Fitting a nanobody to a helical surface of Protein C10

The target is Protein C10 from Cephus cinctus. Its largely helical site combines a greasy patch of methionine, leucine and phenylalanine with polar glutamines and positively charged arginines. A binder has to cover the nonpolar surface while leaving the polar groups with partners or access to water. All structures and binding outcomes described here come from computation, and none has been measured.

Target sequence: MSLVSPKTVALCISLLISVKYIESSIMATLVNLTSETAKAALTDILAALNSTENVQKLTEAKENSGNEMLKMMQFVFPIVTQIQMDVIKNYGFPEGREGTVQFAQLIRSLERENPEIAQLHSQVRAYFLPPVSITSSAEASL

Starting nanobody sequence: QVQLVETGGGLVQPGGSLRLSCTASGFADLFLFRTWYRQAPGKQRELVAVINRENGATNYTDSVRGRFTISRDNTKNMVYLQMNSLKPEDTAVYYCNVQNLGSWGQGTQVTVSS

Modelled complex:
Amino acid sequence: MSLVSPKTVALCISLLISVKYIESSIMATLVNLTSETAKAALTDILAALNSTENVQKLTEAKENSGNEMLKMMQFVFPIVTQIQMDVIKNYGFPEGREGTVQFAQLIRSLERENPEIAQLHSQVRAYFLPPVSITSSAEASL
Amino acid sequence: QVQLVETGGGLVQPGGSLRLSCTASGFADLFLFRTWYRQAPGKQRELVAVINRENGATNYTDSVRGRFTISRDNTKNMVYLQMNSLKPEDTAVYYCNVQNLGSWGQGTQVTVSS
Repeated sequence: MSLVSPKTVALCISLLISVKYIESSIMATLVNLTSETAKAALTDILAALNSTENVQKLTEAKENSGNEMLKMMQFVFPIVTQIQMDVIKNYGFPEGREGTVQFAQLIRSLERENPEIAQLHSQVRAYFLPPVSITSSAEASL
Repeated sequence: QVQLVETGGGLVQPGGSLRLSCTASGFADLFLFRTWYRQAPGKQRELVAVINRENGATNYTDSVRGRFTISRDNTKNMVYLQMNSLKPEDTAVYYCNVQNLGSWGQGTQVTVSS
């Protein structure tokens, strides 16, 4: 357990993404703390997405969607979004849509200067991407 | 905070056309998909069109396929819905969103009256 409390992290995140003025030494501490939290949260999201239970749920939802983007929006994305929401609650983000947006804001604020965060984020984003080709391409592509 | 503003609605006769516009502001560029929903009185809000703003891929619900076209202009952070061959059942308030994650705007009323 290397993380600070969720309430402390949530305060740091709010300060980082919304405060106009912070002394430089306090800013460096906030960036370091929130960067570690972002990496931990993204890693936990990926672990949750790859759990046996969730892989089964996502596989069933993808079958129901037939890899069509609008049906994926209806059947797959709510599952992925809910998994992400459930994980980030452990990091002090608000429930639901607001927490998802705040988490995305944090990631954007950090990923430009942190390649590890950017790479973890790209792996999470891949769960929201439909296949490039519609129909039959699942066997022909990767 | 993702804010959405819809414009372009109006009253049109069956068979007519309208073009809706959506401006997204705030942190909308954090999210890949742009969507149009509609809500007729007493009904649930339904997803009608989606676009991937990076590669332009689109999809539509069956009731509008072939009649509606979603498009985007990433330089203006705009999304459009071209609605052709309008029918009375298309009457609704139309909303755009960033998937379903933005704050819902006021929407824009489309009325197709025979």

Residues are numbered sequentially along each chain, not by an antibody scheme, and every mutation is in the nanobody. At the start, its CDR1 residues Phe27, Leu30 and Phe31 lie along the target helix bearing Val101, Ala104, Gln105 and Arg108. Nanobody Phe33, Leu47, Val50 and Asn59 cover the target's greasy patch of Met69, Leu70, Met73 and Phe77, while CDR3 reaches target Arg97. Each round mutates the current lead, the best design so far, and is compared with it.

Round 1. Asp29Glu with Asn100Glu gives a better predicted binder. In CDR1, Asp29 forms a salt bridge with target Arg108, which the longer Glu29 only grazes. In CDR3, Asn100 hardly reaches target Arg97, whereas Glu100 hydrogen-bonds to it through its backbone. That bond may outweigh the lost bridge, though the mutations are not tested separately. Both enter the current lead.

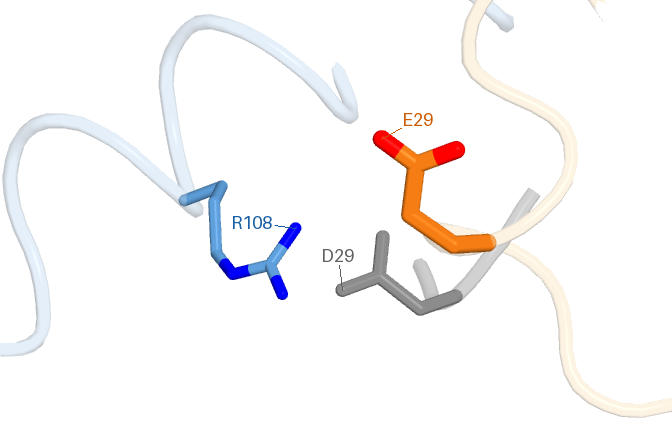
Asp29Glu beside target Arg108, with the old side chain gray, the new one orange and target residues blue. The close-ups each come from a single predicted structure, whose polar contacts are dashed; a bond that most other predictions lack is treated as absent in the text.

Round 2. With Glu29Asp, Leu30Gln and Phe33Met, computed binding goes down sharply, and no reliable pose emerges. In the lead, Leu30 rests on target Ala104, Gln105 and Arg108, and Phe33 on target Met69, Met73, Phe77 and Phe128. A polar amide at 30 and a flexible chain in place of the ring at 33 could each loosen this packing. The lead stands.

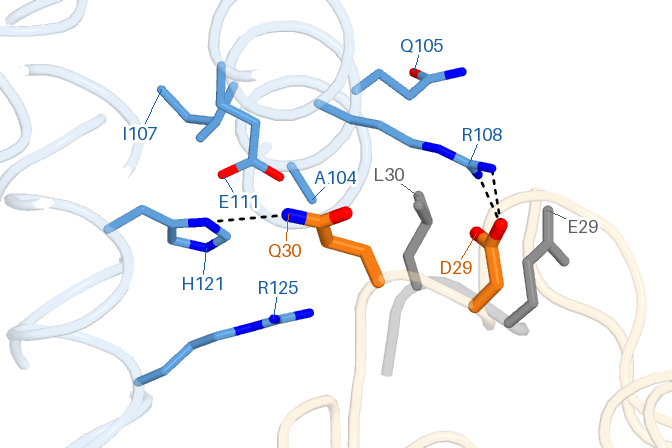
Leu30Gln and Glu29Asp near target Ala104, Gln105 and Arg108.

Round 3. Leu30Lys and Glu100Asp are predicted to be very harmful, leaving the binding mode uncertain. Lysine brings a positive charge to a position that packs against target Arg108, so repulsion is plausible. Aspartate shortens the residue whose backbone bonds to target Arg97, and its share of the loss is unknown. Neither is kept.

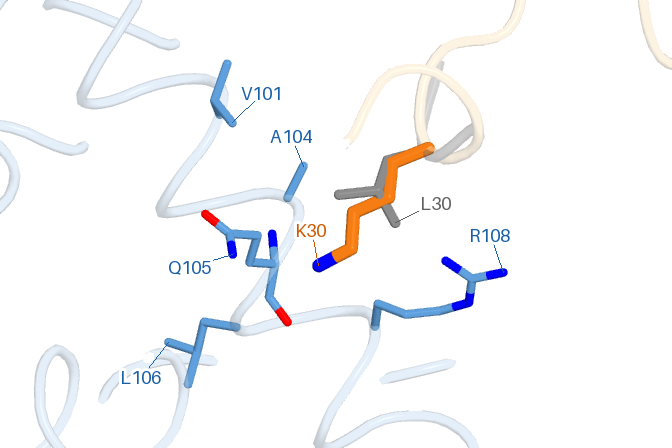
Leu30Lys laid onto the earlier design's pose, near target Ala104, Gln105 and Arg108.

Round 4. Pairing Leu30Lys with Leu32Tyr makes a much poorer predicted binder, which the model cannot place with confidence. Leu32 in CDR1 sits against Leu129 in a target loop. Tyrosine may be too bulky or polar for that leucine-to-leucine contact, but the lysine could account for the result alone. Both are dropped.

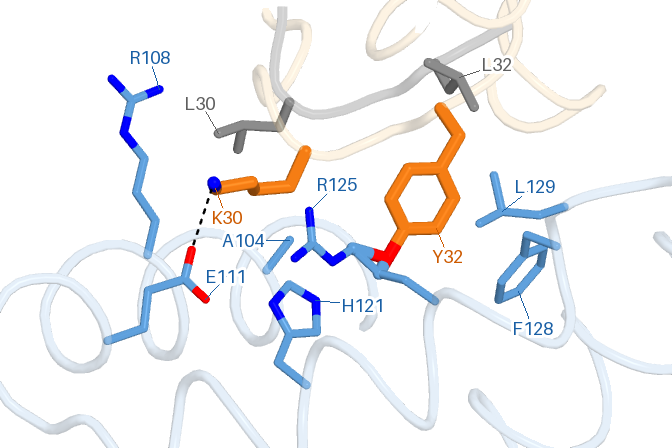
Leu30Lys and Leu32Tyr near target Arg108, Arg125, Phe128 and Leu129.

Round 5. Phe27Val, Glu29Gln and Glu100Asp together are expected to hurt a great deal. Phe27 covers target Val101 and Gln105, but the smaller valine makes no lasting contact, and neutral Gln29 drifts from target Arg108. Asp100 keeps the backbone bond to target Arg97 and adds a salt bridge, while nanobody Gly102 loses its bond to that arginine. A new ion pair apparently cannot offset these losses, and the lead is unchanged.

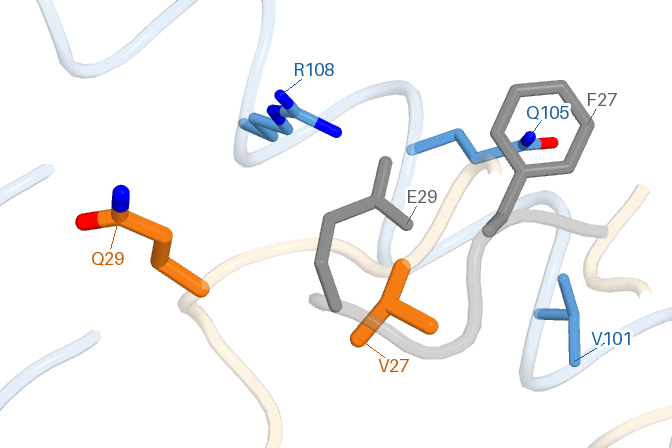
Phe27Val and Glu29Gln beside target Val101, Gln105 and Arg108.

Round 6. After Phe27Thr and Glu54Trp, computed binding goes far down, with no dependable pose. Threonine offers much less surface than the ring that lies on target Val101 and Gln105. In CDR2, tryptophan removes the charge with which Glu54 forms a salt bridge to target Arg125. Either could matter, and both are discarded.

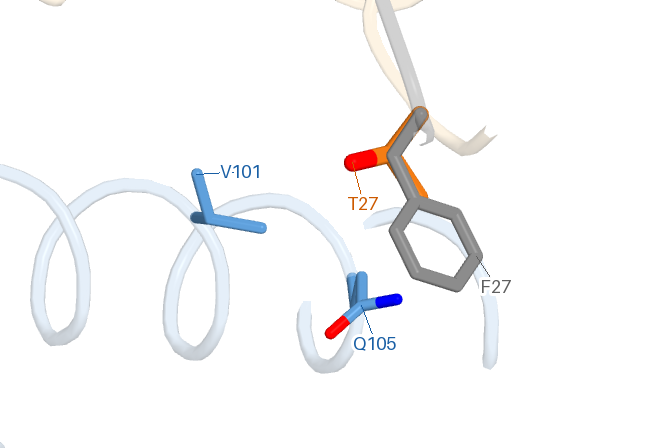
Phe27Thr beside target Val101 and Gln105.

Round 7. The combination of Glu54Trp and Asn59His is a far poorer predicted binder, and its placement is unresolved. The acidic partner for target Arg125 is again missing, while a larger ring replaces the CDR2 asparagine that rests on target Met69 and Leu70. Suspicion falls on the lost bridge, although Glu54Trp is never tested alone. The lead stays.

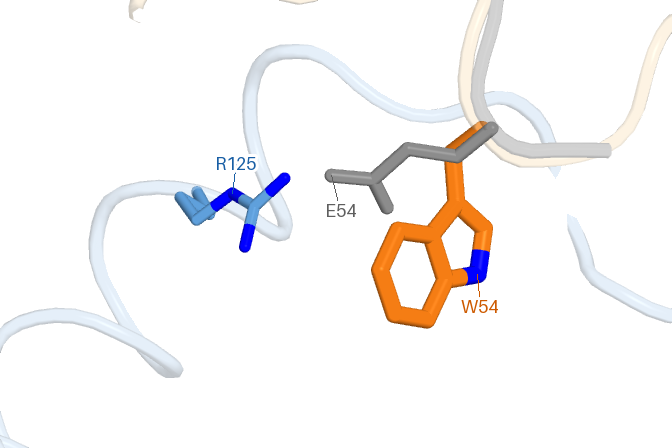
Glu54Trp laid onto the earlier design's pose, beside target Arg125.

Round 8. Phe31Ile plus Leu101Gln is predicted to be severely harmful, yielding no trustworthy complex. In the lead, Phe31 lies over target Val101 and Ala104, and CDR3 Leu101 leans on target Thr100. Shrinking one and making the other polar probably weakens the nonpolar cover on this helix. Neither goes forward.

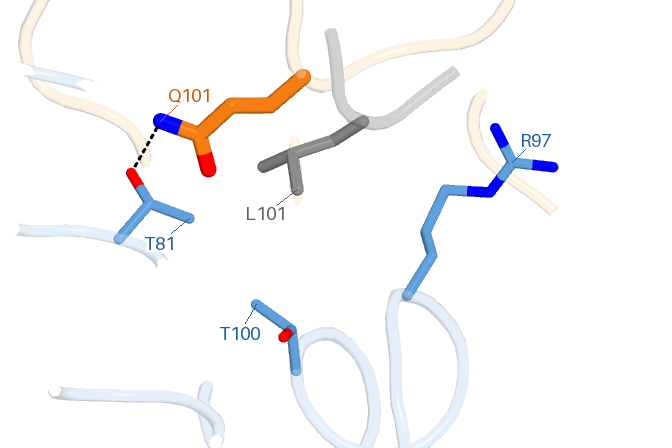
Leu101Gln near target Thr81, Arg97 and Thr100.

Round 9. Leu30Val and Glu100Trp send computed binding steeply down, and the model settles on no clear pose. Valine shortens the side chain facing target Ala104, Gln105 and Arg108. Tryptophan puts a large neutral ring where an acid sits near target Arg97, possibly disturbing the backbone bond there. The causes cannot be separated, and the lead is retained.

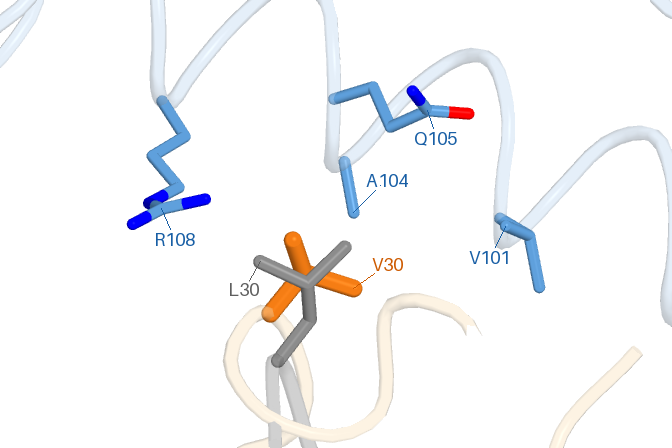
Leu30Val beside target Val101, Ala104, Gln105 and Arg108.

Round 10. Combining Leu30Lys with Gly102Ile is expected to hurt badly, and the pose is again uncertain. Gly102 bonds to target Arg97 through its backbone, an arrangement that a branched side chain might disrupt. Lysine at 30 has now accompanied large losses with three different partners, which is consistent with repulsion from target Arg108. Both are set aside.

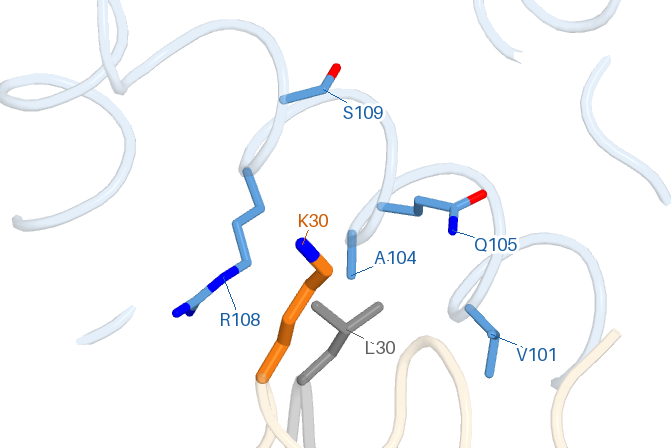
Leu30Lys near target Ala104, Gln105 and Arg108.

Round 11. Leu32Met, Ile51Val and Asn59Leu produce a much poorer predicted binder. Met32 gives up target Leu129 and only brushes target Arg125. In CDR2, Val51 loses a faint contact with target Met69, and neighboring Val50 also leaves that methionine, though Leu59 still rests on target Met69 and Leu70. Nanobody Gln1 and Leu47 gain contacts with target Glu98 and Gln74, respectively, but these seem not to replace the lost packing. None of the three is kept.

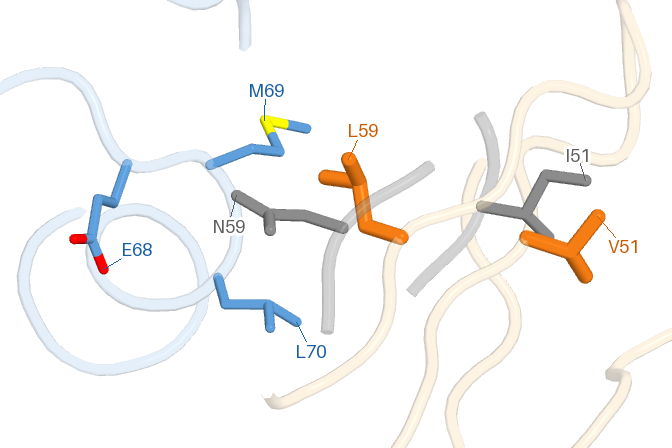
Asn59Leu and Ile51Val near target Glu68, Met69 and Leu70.

Round 12. Under Phe27Gly, Phe31Asp and Phe33Val, computed binding goes down heavily, and no convincing pose remains. This strips CDR1 of the rings covering target Val101, Ala104, Gln105 and the greasy patch, and puts a charge at a nonpolar contact. Lost hydrophobic burial is the likely cause, though no single ring can be blamed. The lead holds.

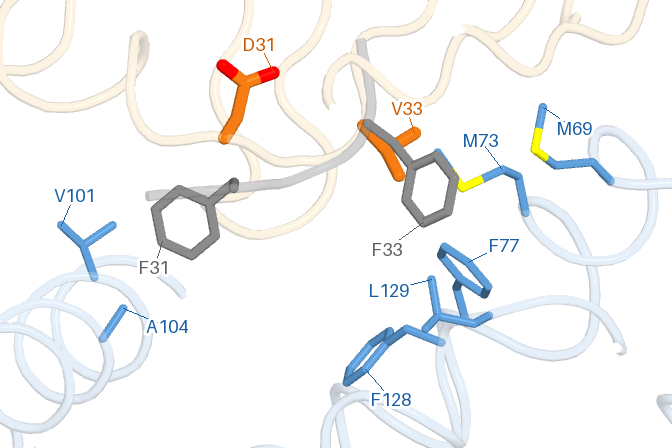
Phe33Val and Phe31Asp laid onto the earlier design's pose, near target Met73, Phe77, Val101 and Ala104.

Round 13. Leu30Val with Phe33His is predicted to be harmless, leaving computed binding about level, but the pose shifts. Val30 keeps leucine's contacts with target Ala104, Gln105 and Arg108. The more polar His33 leaves the greasy patch for Leu142 at the end of the target chain, joined by nanobody Val50 and Asn52. These new contacts may compensate, so the tie does not show that histidine suits the original patch. The lead is not replaced.

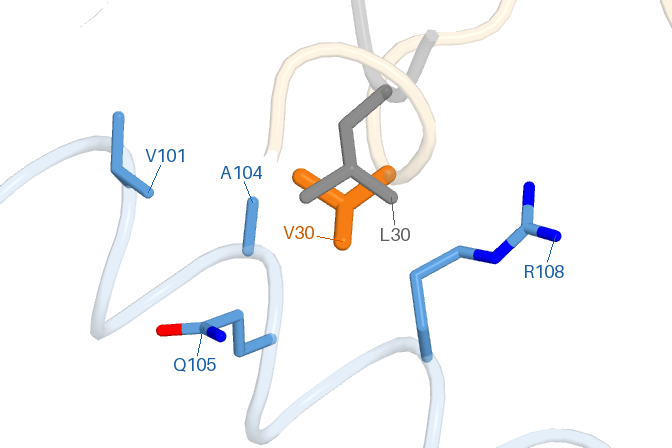
Leu30Val among target Val101, Ala104, Gln105 and Arg108.

Round 14. Leu30Trp and Asn59Phe are expected to hurt considerably. Trp30 touches the same target residues as leucine, while Phe59 abandons target Met69 and Leu70 for Glu139 and Leu142. Nanobody Phe33 loses target Met69 and Phe77, and nanobody Val50 also loses Met69. Despite some new contacts elsewhere, the added bulk seems to pry the binder from the greasy patch. Both are rejected.

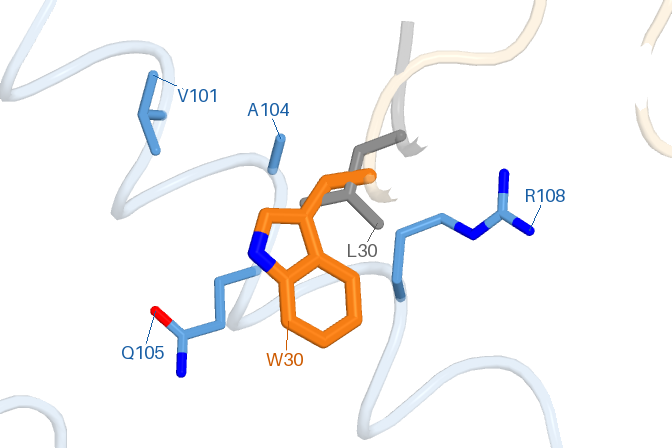
Leu30Trp beside target Val101, Ala104, Gln105 and Arg108.

Round 15. Gln99Gly and Gly102Pro are predicted to be helpful. Gly99 only skims target Met73, where glutamine packed, and Pro102 gives up the backbone bond to target Arg97. The residues between them gain, however: Glu100 makes a backbone bond to target Thr81 and packs on target Phe128, and Leu101 now bonds to Arg97 through its backbone. A flexible glycine and a rigid proline probably reshape CDR3 together. Both join the current lead.

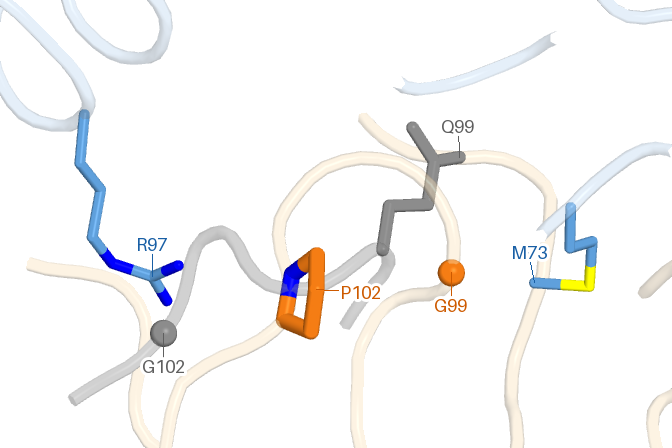
Gln99Gly and Gly102Pro near target Met73 and Arg97.

Round 16. Leu30Val and Pro102Ala turn the new lead into a far poorer predicted binder. The mutated residues keep their contacts, with Val30 on the same target helix and Ala102 barely reaching target Arg97. Elsewhere, Leu101 loses its bond to that arginine, Phe27 leaves target Val101, and Glu29 loses the salt bridge to target Arg108 that it makes in this lead. Proline may be holding CDR3 in shape, though valine could also contribute. Neither mutation is kept.

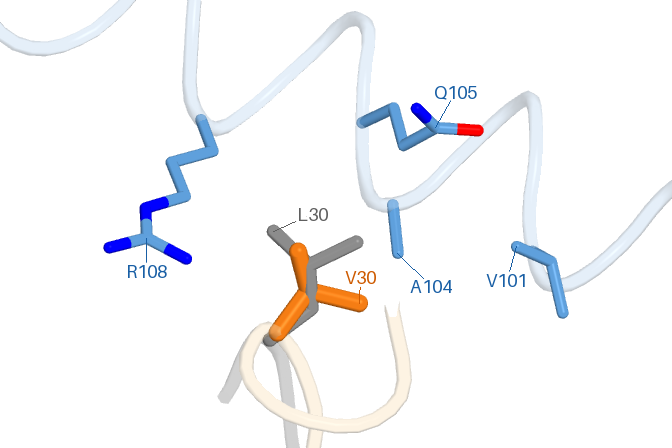
Leu30Val facing target Val101, Ala104, Gln105 and Arg108.

Round 17. With Leu30Ala, Phe33Trp and Arg53Val, computed binding goes up. Ala30 still meets target Ala104 and Gln105 but no longer Arg108, and the Glu29 salt bridge disappears. Phe33 in the lead packs on target Met69, Phe77 and Phe128; Trp33 covers Met69, Met73 and Phe77 and hydrogen-bonds to the backbone of Phe128. A broad ring with an NH donor plausibly suits this patch and its polar edge. Position 53 in CDR2 makes no stable contact before or after, so contacts cannot explain its role. The credit is shared, and all three enter the current lead.

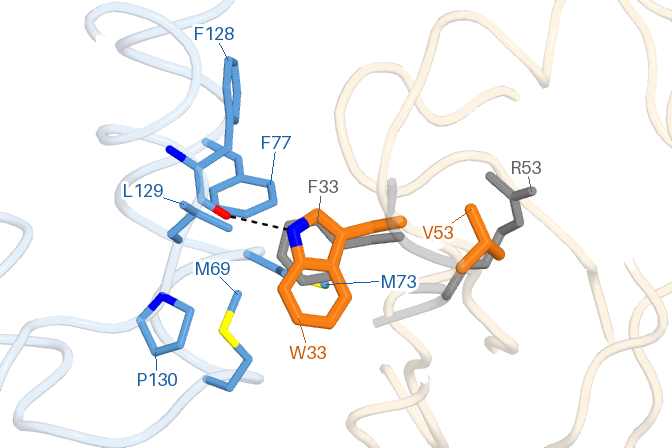
Phe33Trp and Arg53Val, with target Met69, Met73, Phe77 and Phe128.

Round 18. Phe27Tyr and Glu100Tyr are predicted to be strongly harmful. Tyr27 keeps target Val101 and adds target Arg97. Tyr100 trades glutamate's contacts with target Thr81 and Phe128 for packing on target Met73, Phe77 and Pro78. Nanobody Trp33 loses target Met69, and Leu101 loses its backbone bond to target Arg97. Fresh packing apparently does not repay the disruption of CDR3's hydrogen bonds, and the lead stays.

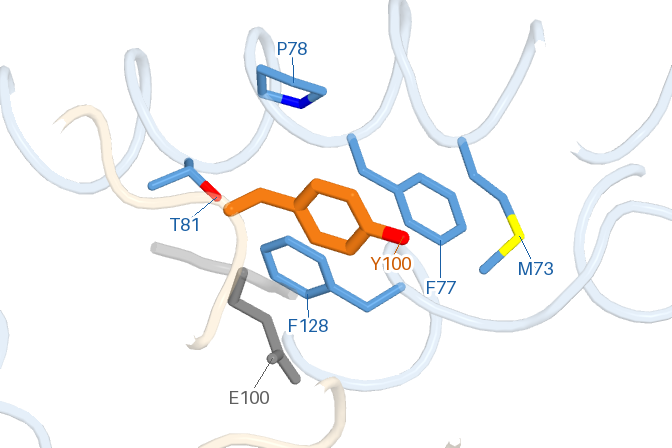
Glu100Tyr near target Met73, Phe77, Pro78, Thr81 and Phe128.

The best design is the lead from round 17, carrying Asp29Glu, Leu30Ala, Phe33Trp, Arg53Val, Gln99Gly, Asn100Glu and Gly102Pro. It is a far better predicted binder than the start, and its interface is modelled with confidence.

Final nanobody sequence: QVQLVETGGGLVQPGGSLRLSCTASGFAEAFLWRTWYRQAPGKQRELVAVINVENGATNYTDSVRGRFTISRDNTKNMVYLQMNSLKPEDTAVYYCNVGELPSWGQGTQVTVSS

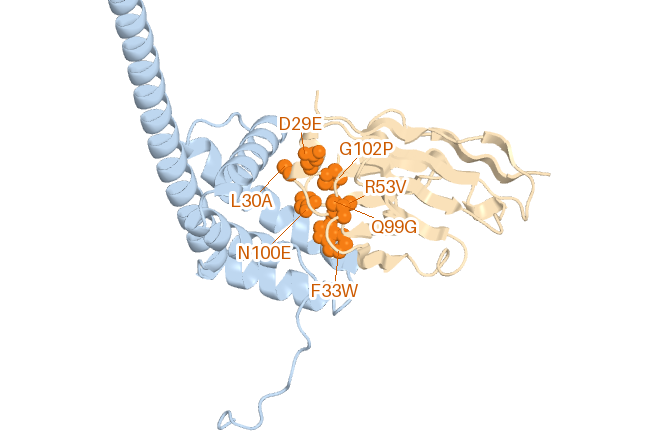
The final complex, with the target pale blue, the binder pale orange and the side chains that differ from the start as orange spheres.

For this target, the predictions favor a largely nonpolar interface edged with hydrogen bonds. Nanobody Trp33, supported by Thr35, Leu47, Val50 and Asn59, covers the patch around target Met73. Phenylalanines at 27 and 31 lie on target Val101, and a small nonpolar residue suffices at 30. An acid at 54 pairs with target Arg125. In CDR3, the favored arrangement is Gly99 and Pro102 flanking Glu100 and Leu101, whose backbones bond to target Thr81 and Arg97.

The predictions disfavor lysine, glutamine or tryptophan at 30, small replacements for the CDR1 rings, aromatics at 54, 59 or 100, and swapping Pro102 for alanine. Because every round combines mutations, these preferences are inferences about each position. Overall, the modelled interface tolerates losing the salt bridge to target Arg108 when the nonpolar cover and CDR3's backbone bonds are in place.